Client: The target is histidyl-tRNA synthetase, possibly just one domain of it: MKYRRLTKEQLEELHPEFINFLATQSITADEWDNLKKEKPEVAEEEIDVFSDLIWEGVLSKVEYLENISERHMHLFHLTEKEMKLLSVKIMNPEIDLRTEVGFGWFKRNYQSDFVEYLTASKAYGEDKNVDKFEIIKQGAVITKGELYQWFEQIVEH

The starting minibinder is: MSEEQRRILADFMDDPLFRRWESSPDAVARRVRLRPATEEDQRELAEVFRRLGLDGSNGYQDR

Computed backbone of the complex, before any changes:
Amino acid sequence: MKYRRLTKEQLEELHPEFINFLATQSITADEWDNLKKEKPEVAEEEIDVFSDLIWEGVLSKVEYLENISERHMHLFHLTEKEMKLLSVKIMNPEIDLRTEVGFGWFKRNYQSDFVEYLTASKAYGEDKNVDKFEIIKQGAVITKGELYQWFEQIVEH
Amino acid sequence: MSEEQRRILADFMDDPLFRRWESSPDAVARRVRLRPATEEDQRELAEVFRRLGLDGSNGYQDR
Repeated sequence: MKYRRLTKEQLEELHPEFINFLATQSITADEWDNLKKEKPEVAEEEIDVFSDLIWEGVLSKVEYLENISERHMHLFHLTEKEMKLLSVKIMNPEIDLRTEVGFGWFKRNYQSDFVEYLTASKAYGEDKNVDKFEIIKQGAVITKGELYQWFEQIVEH
Repeated sequence: MSEEQRRILADFMDDPLFRRWESSPDAVARRVRLRPATEEDQRELAEVFRRLGLDGSNGYQDR
């Protein structure tokens, strides 16, 4: 498979979509229940194909990712042409950005010398969605891009 | 790659996410600064933090 099998929770949320997917292959709900019991390897292959279709659709629409760790904030803008990154590094070892106190400190100090900023860009490889998925695998989450957009407008060019 | 660019990348290489991203030979990176924030900029950032639940408030404060 190309990406990752959906979790049981994700499959349950997408149950109507999965039933429609099976219907495109002339598989009824009863036939599916029997397939799971009698040929579990074939059933897993169906879930894998469905999972990749869902991921392809999700990834094609992803424009922003972010990963916030203890002392880093990585803000990704996945444009049509290239992947852009705005990274924030906290030079204060007492700070954990994942806490309310840490974000309070950041709000007061983001313009100080204790916070460093880096921009980076990188071309996509042969498959843009694979490149996007690799960032998500590392712990990045899909966002609306509000942090990236705010920081991008204040960065000196 | 210049000496300064290598040093900048070395400073960011201790993060696993950034390290994987920098394994690509075509990645381009530079250190940047922010322009001074205006009062409007600060207010807009505070609103972004509040909407995202990152402002340290108890959730009933909306201003």

Where does it sit?

Consultant: Across the target's strands, including the stretch from E116 to K122, and against helices carrying F103 and W150. All structures here are computer models, and all binding effects are predicted from them rather than measured.

Client: In the model, do the binder changes R35→P and P36→R tighten or loosen the complex?

Consultant: They loosen it. Binder R35 hydrogen-bonds to target Q111, Q153 and I154, while P36 only grazes Q111. The candidate has no reliable placement, but proline lacks a backbone NH and might disrupt that network.

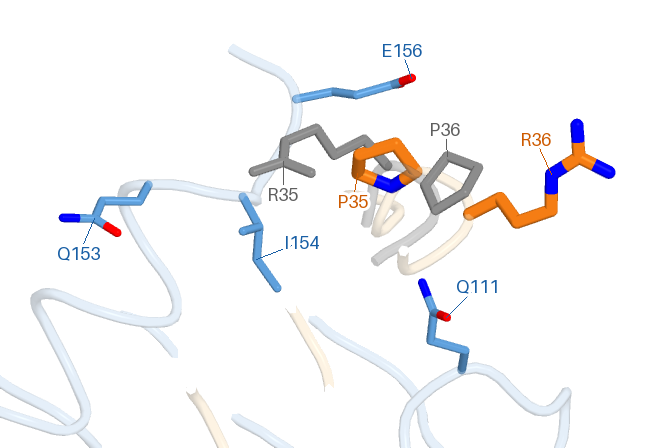
R35→P and P36→R near target Q111, Q153, I154 and E156, with old side chains gray, new ones orange and target residues blue. Only one of the repeated predictions is pictured each time, with dashes for its possible hydrogen bonds; some don't hold up in repeat predictions, and the text doesn't count them.

Client: Would L34→F with R35→K hurt the binder's grip?

Consultant: Yes, predicted binding weakens. Binder L34 nestles among target Y110, Y117, I154 and V155. Phenylalanine may crowd them, or lysine may not reproduce arginine's contacts; the new pose is too uncertain to tell.

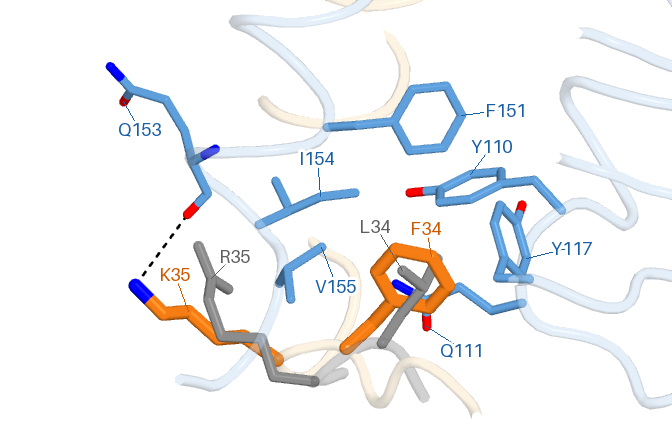
L34→F and R35→K near target Y110, Y117, Q153 and I154.

Client: Verdict on W21→L with G56→R?

Consultant: Detrimental, as predicted. Binder W21 covers a patch including target F76, M83 and L85, whereas G56 merely brushes target E100. Leucine plausibly underfills that patch, though no dependable structure emerges and either change could contribute.

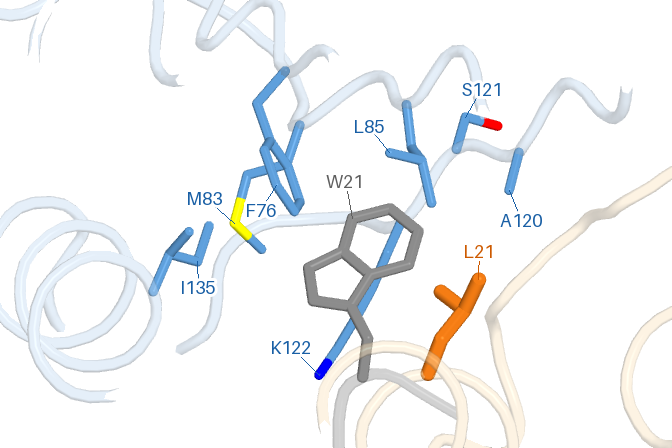
W21→L near target F76, M83, L85 and K122.

Client: Do D41→T and E44→T tighten or loosen the modelled complex?

Consultant: They loosen it. In the binder's third helix, D41 makes a backbone hydrogen bond with target W150, which E44 skims. The new contacts are uncertain, but two branched threonines may destabilize the helix.

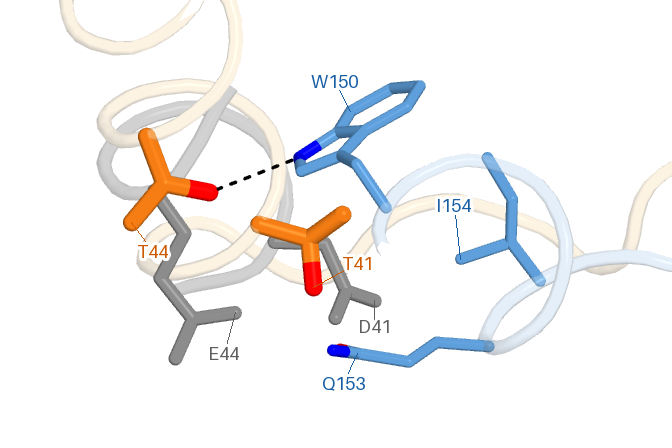
D41→T and E44→T near target W150, Q153 and I154.

Client: Would R35→P with V48→I hurt the grip?

Consultant: Yes, weaker binding is expected. Binder V48 rests on target E146 and L147, and R35 on I154 and E156; their replacements cannot be placed reliably. Every candidate replacing R35 fares worse, which suggests it matters, though none changes it alone.

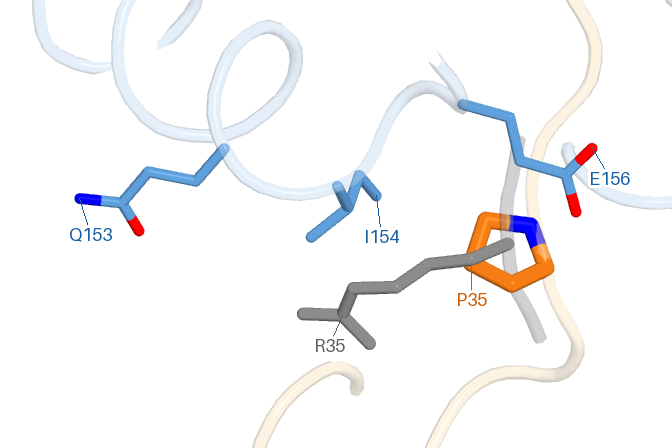
R35→P near target Q153, I154 and E156.

Client: Verdict on L45→F?

Consultant: Neutral in the prediction. In the binder's third helix, leucine touches target Y110 and W150, and phenylalanine also reaches F106, K107 and F151. The wider contact brings no clear benefit, so the start remains the best design so far.

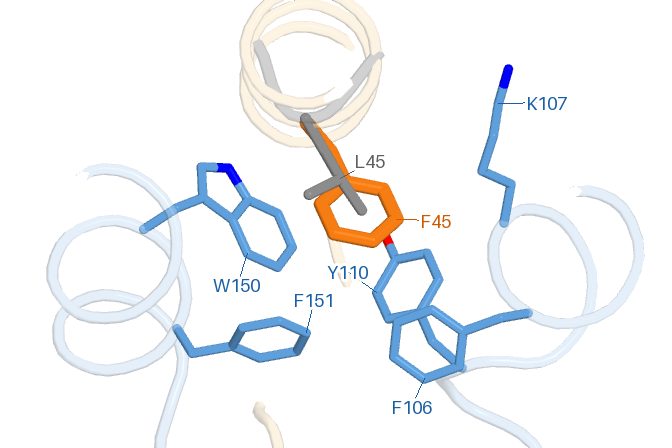
L45→F near target F106, K107, Y110, W150 and F151.

Client: Does D11→P tighten or loosen the computed complex?

Consultant: It tightens it greatly and is kept. This position in the binder's first helix retains its backbone hydrogen bond to target K89 but sheds a negative charge near target E116. Relief from repulsion is a likely reason. Proline may also help position binder F12, which now reaches target V88, E116 and Y117.

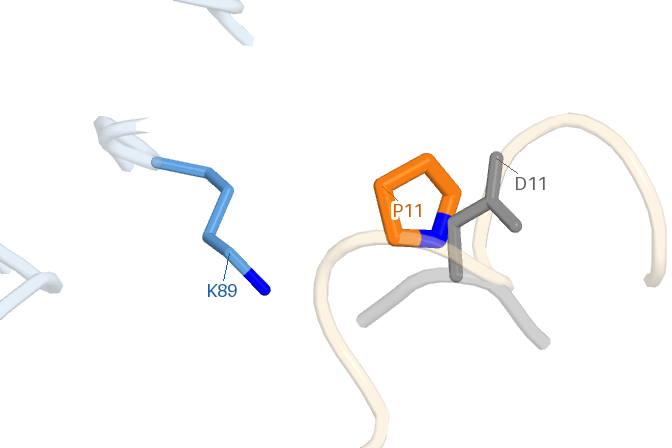
D11→P near target K89.

Client: Would adding A27→Y and R30→Q hurt the grip?

Consultant: Yes, it is predicted to weaken. Binder position 27 trades contact with target K122 for A120, while position 30 keeps its backbone pairing with target T119. Binder P11 and W21 lose hydrogen bonds, perhaps because the bulky tyrosine shifts the fit.

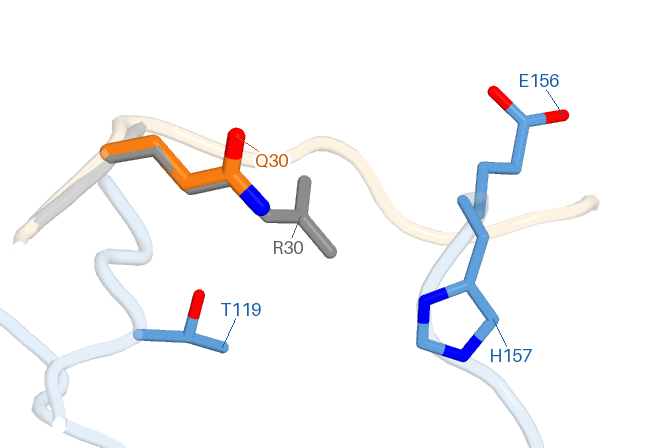
R30→Q near target T119, E156 and H157.

Client: Verdict on L45→F with Q61→F?

Consultant: Beneficial in the model, and both carry forward. Binder Q61 has no lasting contact, but F61 lies against target R98, T99, E100 and F103. Binder F45 adds target K107 and F151. Since L45→F alone is neutral in the starting design, the gain probably comes from a ring anchoring the tail.

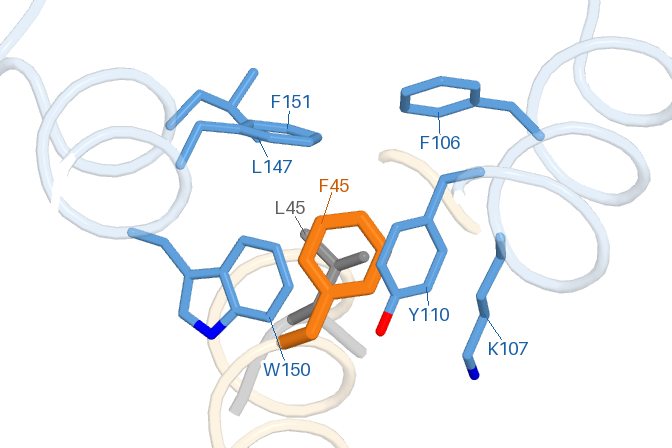
L45→F near target K107, Y110, W150 and F151.

Client: Do D15→N and R31→H tighten or loosen the predicted complex?

Consultant: They loosen it severely. Binder N15 keeps the hydrogen bond to target H74 but loses contact with H72, and binder H31 gives up arginine's salt bridge to target E116. The bridge from binder D14 to target K89 also disappears, so lost charge pairing may contribute.

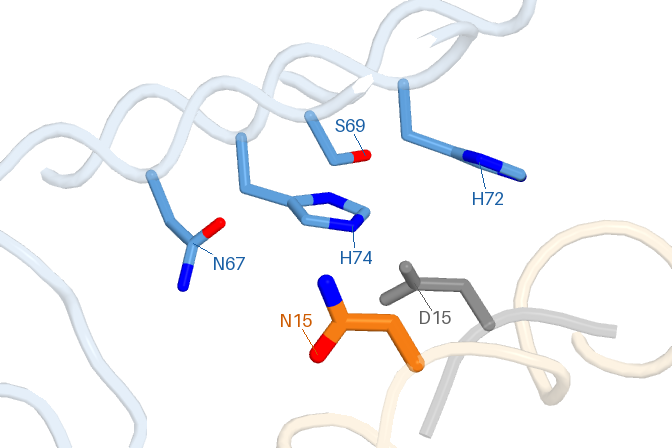
D15→N near target N67, S69, H72 and H74.

Client: Would S24→Q with Q42→L hurt the grip?

Consultant: Yes, computed binding is weaker. Binder Q24 adds a hydrogen bond to target K122, and position 42 scarcely meets target Y110 either way. Hydrogen bonds from binder D26 to target A123 and binder R35 to target Q153 vanish, possibly outweighing the gains.

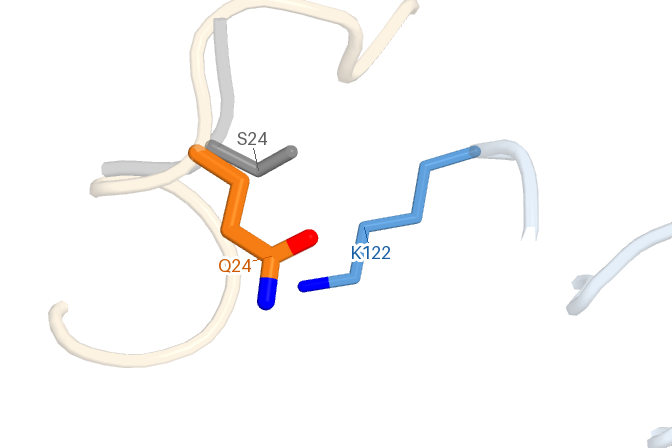
S24→Q near target K122.

Client: Verdict on D26→T with Q42→E?

Consultant: Predicted to be beneficial, giving a new best design so far. Binder T26 preserves the hydrogen bond to target A123's backbone and adds packing there. Binder E42 forms a salt bridge with target K107 and a hydrogen bond with Y110, which glutamine only grazes. An acid seems well suited beside that lysine, but either change could supply the gain.

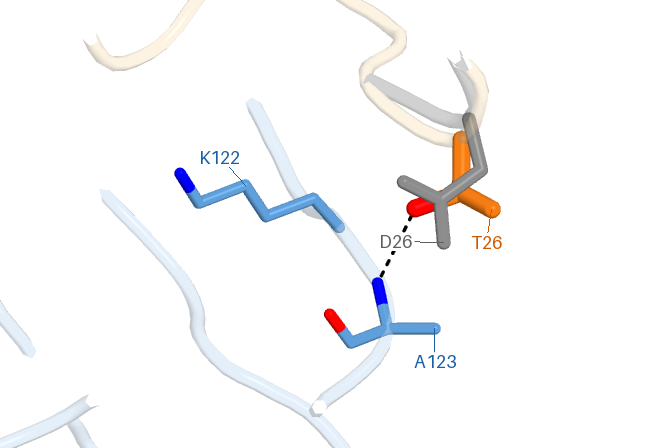
D26→T near target K122 and A123.

Client: Do D14→H and R20→N tighten or loosen the modelled complex?

Consultant: They loosen it. Binder D14 bonds to target H72 and K89, which histidine hardly reaches. Binder R20 pairs with target E134 and leans on Q138; asparagine instead makes a backbone hydrogen bond with target K122. Losing both salt bridges is a plausible cause.

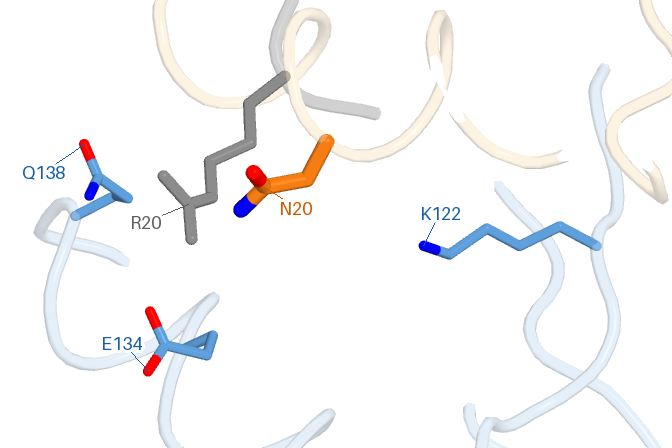
R20→N near target K122, E134 and Q138.

Client: Would R31→H alone hurt the grip?

Consultant: No, predicted binding holds steady, and R31 stays. A hydrogen bond to target E116 replaces the salt bridge. That points to D15→N, or the combination, as the source of the earlier severe loss, although the surrounding design now differs.

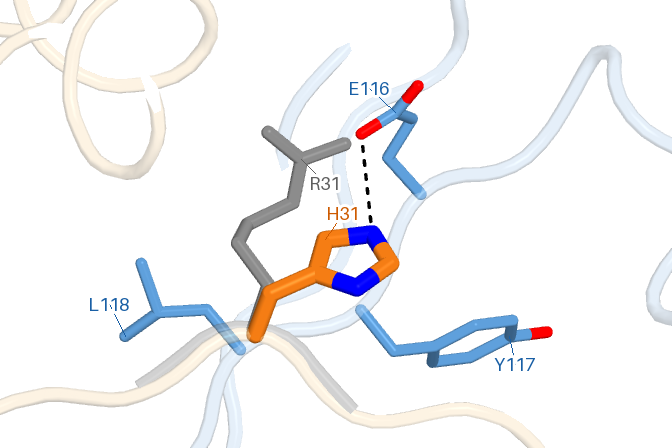
R31→H near target E116, Y117 and L118.

Client: Verdict on L9→V with E22→F?

Consultant: Beneficial by prediction, and both are kept. Binder V9 settles against target L118, which leucine only brushes, and F22 meets target A120, where glutamate has no stable contact. Together they probably cover the strand's nonpolar face better, though their shares are unknown.

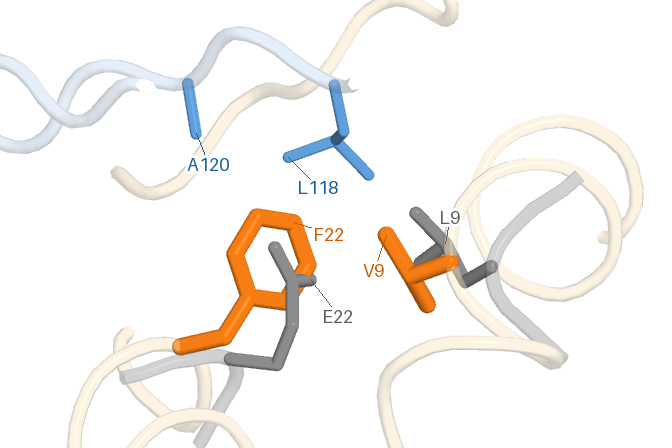
L9→V and E22→F near target L118 and A120.

Client: Does R30→Q alone tighten or loosen the complex?

Consultant: Neither; modelled binding is about the same, so R30 stays. Both residues pair with target T119 through the backbone, which presumably explains the tolerance. That makes A27→Y the likelier cause of the earlier pair's loss.

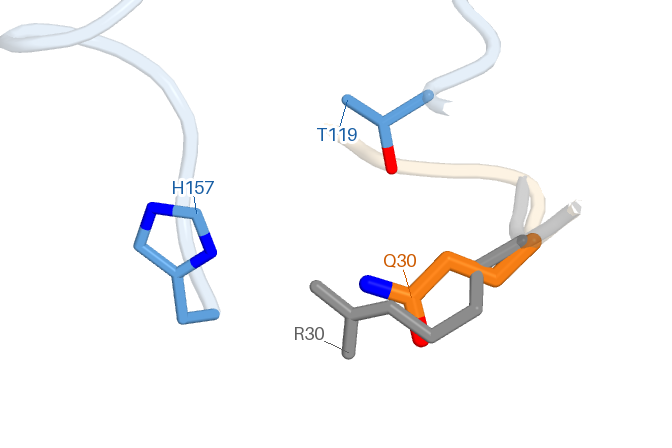
R30→Q near target T119 and H157.

Client: Which design is best overall?

Consultant: The one carrying L9→V, D11→P, E22→F, D26→T, Q42→E, L45→F and Q61→F. Its interface is confidently modelled, and its predicted binding is far better than the start's. Its sequence is: MSEEQRRIVAPFMDDPLFRRWFSSPTAVARRVRLRPATEEDEREFAEVFRRLGLDGSNGYFDR

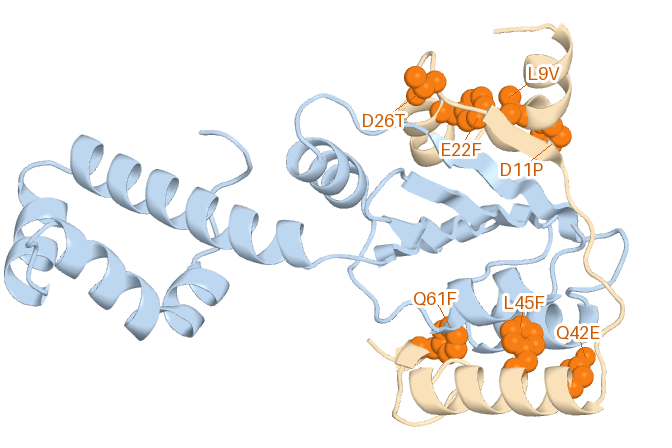
The whole final complex, with the target pale blue, the binder pale orange and side chains that differ from the start as orange spheres.

Client: What does this target want from a binder?

Consultant: The predictions favor nonpolar cover over the target's strands, from binder V9, F12, L17, F18, W21 and F22, alongside backbone pairing from binder positions 28, 30 and 32. Binder L34 and R35 hold the region around target I154, while rings at binder 45, 49 and 61 cover the surface from target F103 to W150.

They also favor matched charges. The clearest single gain comes from proline in place of aspartate at binder 11, near target E116. The preferred design has acids at binder 14, 15 and 42, facing target K89, H74 and K107 respectively, and threonine at binder 26 against target A123. Binder 30 tolerates glutamine, and 31 histidine.

The other cautions come from paired changes and are less certain: on the binder, avoid shrinking W21, replacing R35, removing the acids at 14 or 15, putting a bulky ring at 27, or placing threonines at 41 and 44.